# Mutating a nanobody against GIMAP8

The target is the AIG1-type G domain of human GTPase IMAP family member 8: TSELTVLLVGKRGAGKSAAGNSILGRQAFQTGFSEQSVTQSFLSESRSWRKKKVSIIDAPDISSLKNIDSEVRKHICTGPHAFLLVTPLGFYTKNDEAVLSTIQNNFGEKFFEYMIILLTRKEDLGDQDLDTFLRNSNKALYGLIQKCKNRYSAFNYRATGEEEQRQADELLEKIESMVHQNGNKHCVFRE

The starting nanobody, our first working design: EVQLVESGGGVVQPGGSLRLSCAASGFIVSDNIVYWYRQAAGIERELIAAINNQGLIRYVDSVKGRFTISRDNSENTMYLQMNSLRAEDTGLYYCATEDFYGSADEVDYWGQGTLVTVSS

Here is the predicted structure of the unmutated complex.
């Protein structure tokens, strides 16, 4: 009966669909999702994880959230339990800021309480310490991480098998903990 | 005004090497994300390498291990060392950067490009 609904958000090229597939443990989403698609639907896939149904929602065009009329919003969902902002490690840019602005316009400032930052391509960091790298990173990114109460994870996209499963489990544990602390509530669209 | 001027292109045999330069003015290379793109005839520009303000480097798989991006902060110049060149590396090579206050596109400023030809 327990459900976790996670909305994947991120700029074009961030690796959002690949991250979703890694979390699901299967190739559920097509990579390279194009802005040129005329179909603007949310894609949803689920898995069982520790007696929970985990639903991963891939938002194919985040900018359309600004333009969705009230009838379409009723059909998308009541709101996720968690936002997962997918962003390439070291390359947080103004396009990431645009994604955040879209979320804030639709959900209000409370969205930070429901957000975890997923940094992709961790393998590009080599032997450098991730926490130290982030403290010295783009001020906008570090500020966002602090607003999200230091909730972040990083995915190594070369990981397979047990390593891939381990990094997915660690992320899901962070999501579960955050959602529990929020009283298992959805982050609802703002009026 | 932001300007980017590429140089170092030329004709080289397969397996050879070239070093491209990107001289920048109007912004500081070490404070920004700076990119190398290439464009083969009839194909869209593709990102091949980038370096951020912390020195983190990203390469597309087709050039990883063969190309090295670097910078010289005293000359405000970025470089692309290209080794083990192949025919498919032929194209016009651009350096590029974003404008923090610019459009929604990730890249706002481009150089004129420098031509690399790998002839058999």

The site centers on target loop residues L89, G90 and F91, flanked by charged K94, R121 and D124 and a helix bearing F133 and S137. Binder I33, A50, N52, L56 and R58 surround target F91, while CDR3 meets target T93 and K94.

Numbering is sequential along each chain, and residues are the binder's unless marked as the target's. All structures and outcomes are computed, with no experimental check.

## L56F+A104D+V107G

In CDR2, L56 rests against target L89, F91, D124 and F133. In CDR3, A104 grazes target K94 and V107 has no stable contact. What follows from L56F+A104D+V107G?

Prediction: The candidate is predicted to bind more weakly and is dropped. F56 additionally reaches target G90 and L125, D104 sits free, and G107 brushes target K94. Q54 loses its packing against target F133, but no single mutation can be blamed.

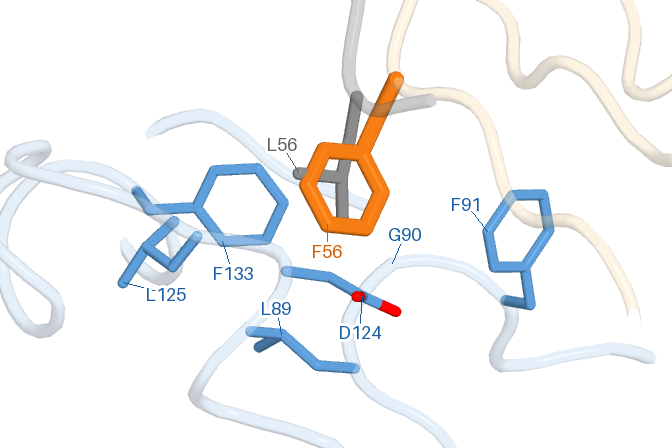
L56F near target F91, D124 and F133, with the old side chain gray, the new orange and target residues blue. Dashes in these pictures mark polar contacts in a single prediction; the text follows the consensus of the predictions, so the two can differ.

## Q54N

Q54 in CDR2 lies against target F133 and S137, hydrogen-bonding to the former's backbone. Does shortening it to asparagine matter?

Prediction: Modelled binding is about the same, so Q54 stays. N54 keeps only the packing against target F133, suggesting that the hydrogen bond is dispensable or offset elsewhere.

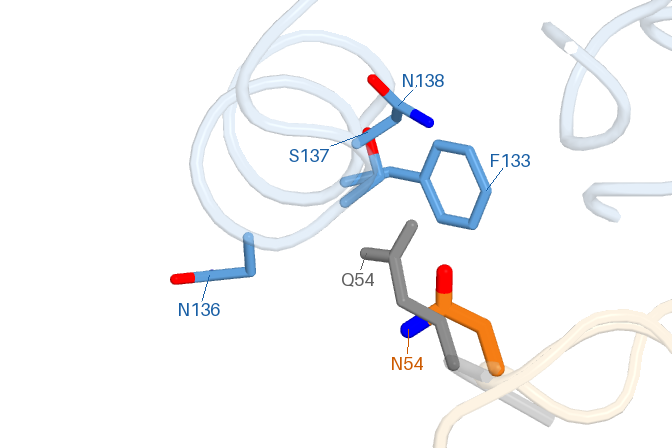
Q54N beside target F133 and S137.

## N52L+Q54Y+E98H

N52 in CDR2 touches target F91 and hydrogen-bonds to the backbone of target G90. Q54 meets target F133 and S137, and E98 in CDR3 meets target T93. How does N52L+Q54Y+E98H fare?

Prediction: It is predicted to bind far more weakly and is discarded. No reliable pose emerges. Leucine cannot make N52's side-chain hydrogen bond, though either new ring could also be responsible.

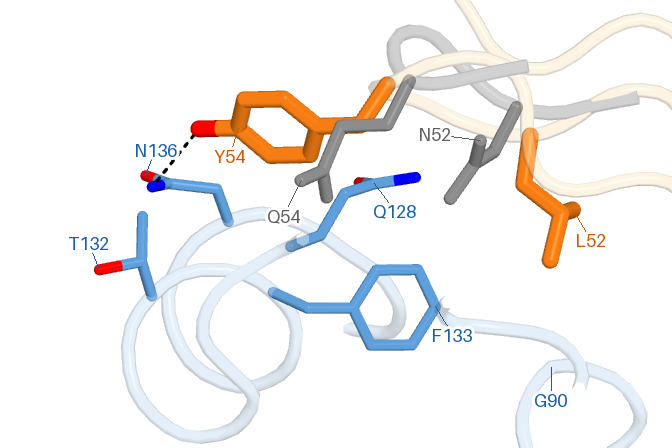
Q54Y and N52L near target G90 and F133, with the old binder overlaid on the new pose.

## I57Y+E98W+A104S

I57 in CDR2 skims target D124, E98 contacts target T93, and A104 grazes target K94. What does I57Y+E98W+A104S do?

Prediction: Weaker binding is expected, and the working design stands. Y57 brushes target F91, S104 has no lasting partner, and W98 leans on target K94 instead. A bulky ring may suit position 98 poorly, but its effect is not isolated here.

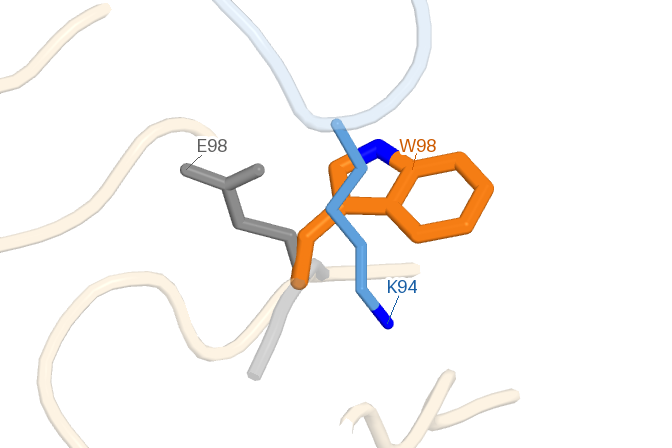
E98W beside target K94, with the old binder overlaid on the new pose.

## A104D

A104 only just reaches target K94. What happens with aspartate near that positive charge?

Prediction: Computed binding hardly changes, and alanine stays. D104 also only grazes the lysine, probably too loosely for the charges to pair.

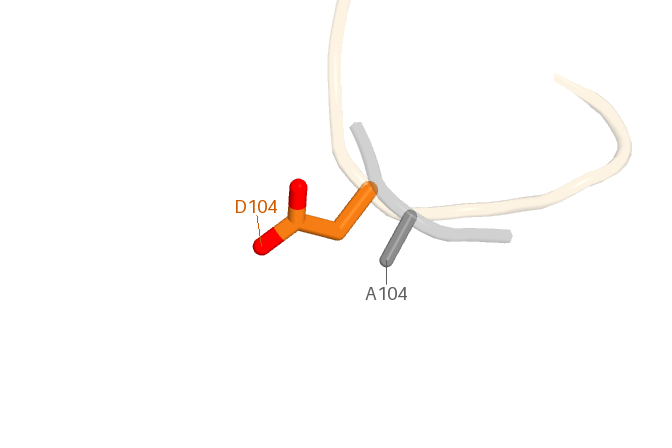
A104D, with the old binder overlaid on the new pose.

## E98Q

E98 sits against target T93. What if glutamine removes its charge while keeping its shape?

Prediction: The candidate is predicted to bind about as tightly and is not adopted. Q98 touches target K94 and hydrogen-bonds to its backbone, so the charge seems unnecessary in this design.

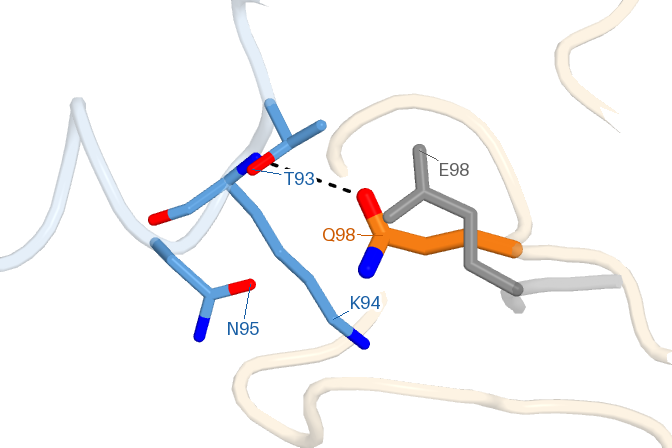
E98Q with target T93, K94 and N95.

## Q54N+L56F+G102P

Q54 and L56 share target F133, L56 also covers target F91, and G102 in CDR3 skims target K94. What comes of Q54N+L56F+G102P?

Prediction: Expected binding is similar, so nothing carries forward. In a shifted pose, N54 hydrogen-bonds to the backbone of target S137, F56 trades target L89 for G90, and P102 sits free. D108's salt bridge to target K94 disappears, so gains and losses may cancel.

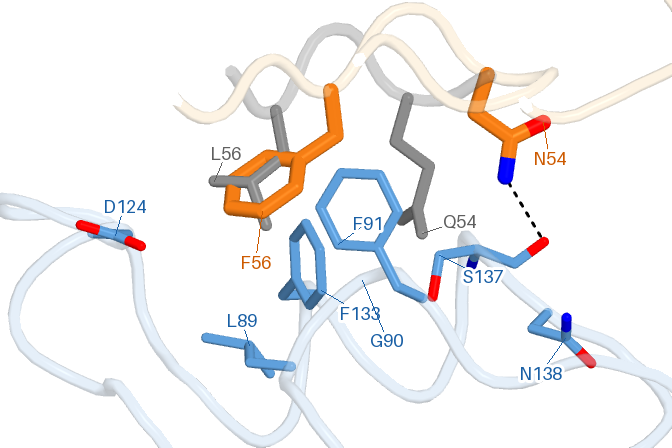
L56F and Q54N near target F91, F133 and S137.

## Q54N+L56F+E106S

Q54 and L56 again start against target F133, while E106 in CDR3 brushes target N95. How does Q54N+L56F+E106S compare?

Prediction: This candidate is predicted to bind slightly more tightly and becomes the working design. N54 hydrogen-bonds to the backbone of target S137, F56 adds target G90 and L125, and S106 remains peripheral. The pose shifts, bringing framework D61 and K64 into salt bridges with target R158 and D124, respectively. These may help, though no mutation earns individual credit.

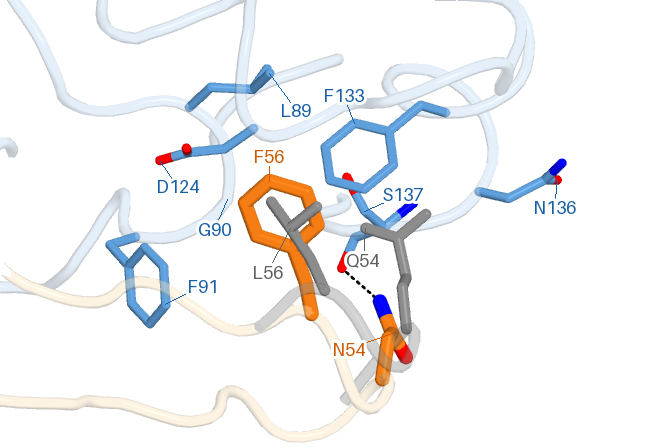
L56F and Q54N near target L89, F91, D124 and S137.

## F100E+S103D+A104D

In CDR3, F100 and S103 now make backbone hydrogen bonds to target K94 and N95, respectively, and A104 grazes the latter. What does the acidic set F100E+S103D+A104D do?

Prediction: Modelled affinity stays level, and the set is left behind. E100 and D103 disengage as the pose moves, while D104's backbone bonds to target K94. New salt bridges from R58 and D108 may offset the loss of D61's.

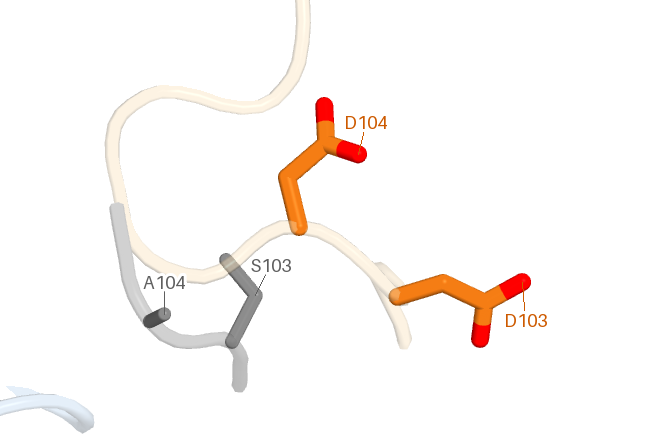
A104D and S103D, with the old binder overlaid on the new pose.

## D99A+A104D+D108Y

Within CDR3, D99 skims target K94, A104 skims target N95, and D108 now lacks a steady partner. What is the effect of D99A+A104D+D108Y?

Prediction: Little change in binding is predicted, so the working design holds. In a shifted pose, Y108 meets target Q36, while A99 and D104 make only glancing contact. K64 loses its salt bridge, perhaps cancelling the new packing.

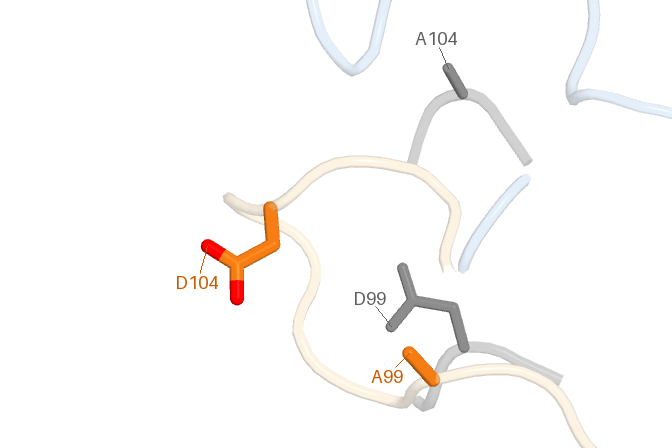
A104D and D99A, with the old binder overlaid on the new pose.

## N52M+F56G+A104Y

N52 hydrogen-bonds to target G90, F56 spans the patch around target F91 and F133, and A104 brushes target N95. Where does N52M+F56G+A104Y lead?

Prediction: The mutant is predicted to bind far more weakly and is set aside. Its pose is uncertain. Losing both the amide at 52 and the ring at 56 plausibly undoes CDR2's fit, although Y104 may contribute.

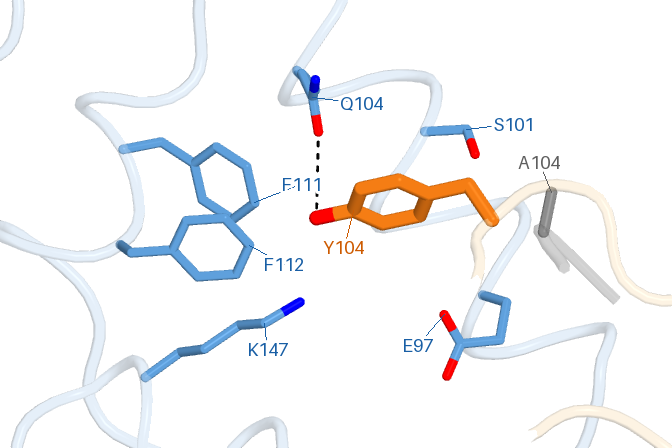
A104Y near target E97, F111 and F112, with the old binder overlaid on the new pose.

## I33V

I33 in CDR1 rests on target F91. What does trimming it to valine do?

Prediction: Tighter binding is predicted, and I33V joins the working design. V33 touches both target F91 and T93, and E98 gains packing against target N95. The smaller hydrophobic side chain probably lets this stretch of target settle closer.

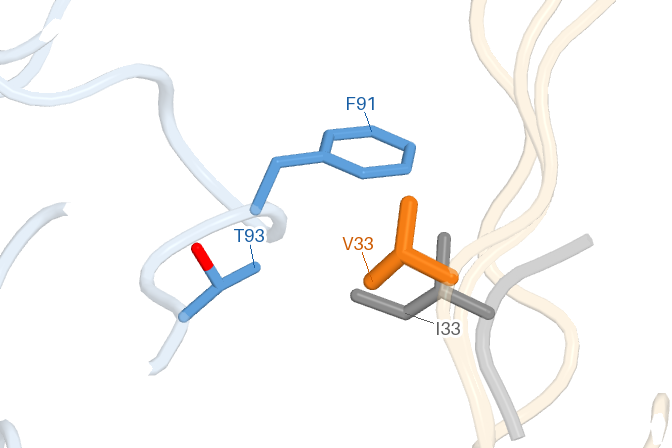
I33V with target F91 and T93.

## E98Y

E98 now forms a salt bridge with target K11 and hydrogen bonds with target T93 and N95. What happens with tyrosine here?

Prediction: The candidate is predicted to bind far more weakly, so E98 stays. No dependable pose is found. Since glutamine was tolerated earlier and every ring tried here accompanied a setback, shape may matter as well as the lost charge.

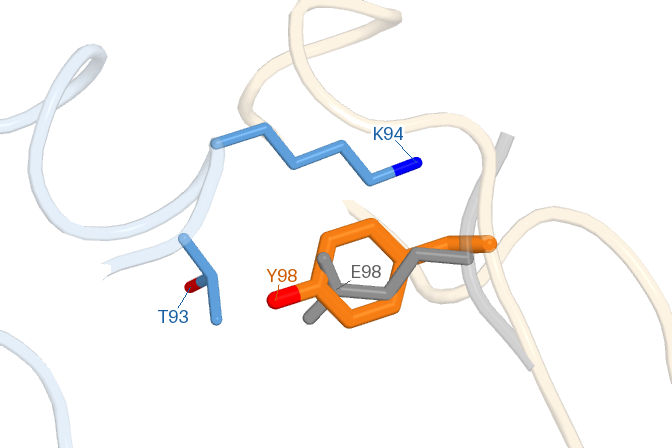
E98Y near target T93 and K94, with the old binder overlaid on the new pose.

## D99A+A104D+V107G

D99 grazes target K94 and N95, A104 shares a backbone-to-backbone hydrogen bond with target R12, and V107 sits free. How does D99A+A104D+V107G fare?

Prediction: It is predicted to bind more tightly, and all three mutations are kept. The pose shifts, A99 stays marginal, D104 disengages, and G107's backbone hydrogen-bonds to target N95 as S103's lets go. Glycine may help CDR3 rearrange, but A104D+V107G also appeared in the unsuccessful first candidate, so any benefit seems to depend on context.

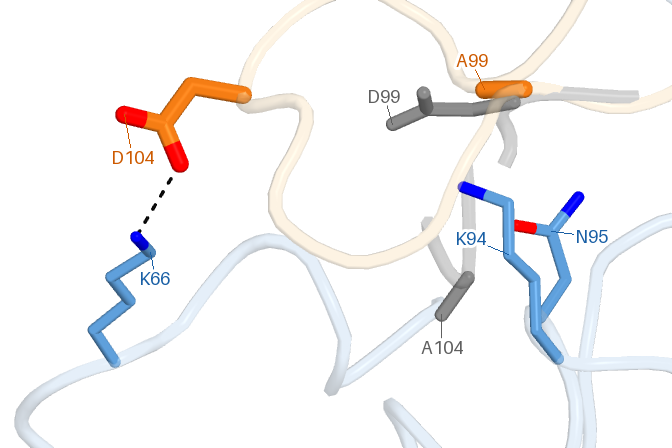
A104D and D99A near target K66, K94 and N95, with the old binder overlaid on the new pose.

## What this target wants

The best design overall carries I33V+Q54N+L56F+D99A+A104D+E106S+V107G. It is predicted to bind far more tightly than the start, with moderate confidence in its interface.

Its sequence: EVQLVESGGGVVQPGGSLRLSCAASGFIVSDNVVYWYRQAAGIERELIAAINNNGFIRYVDSVKGRFTISRDNSENTMYLQMNSLRAEDTGLYYCATEAFYGSDDSGDYWGQGTLVTVSS

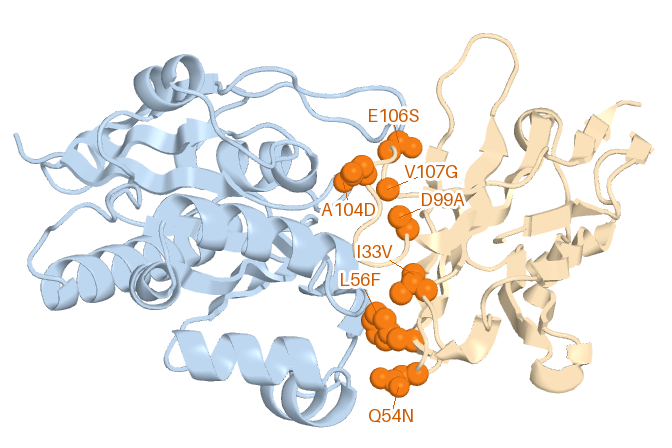
The final complex, with the target pale blue, the binder pale orange and mutated side chains as orange spheres.

The predictions favor enclosing target F91 with compact hydrophobic residues at 33 and 50, an asparagine at 52 that bonds to the backbone of target G90, and leucine or phenylalanine at 56. Either amide serves at 54. Position 98 suits a slender polar side chain, with glutamate reaching target K11, T93 and N95.

Around this core, the final model pairs R58, D61 and D108 with target D124, R158 and R12, respectively, while the CDR3 backbone bonds to target K94 and N95. Simply adding acids to CDR3 brings no predicted gain. The predictions argue against rings at 98 and, less certainly because those mutations came in groups, against a hydrophobic residue at 52 or glycine at 56.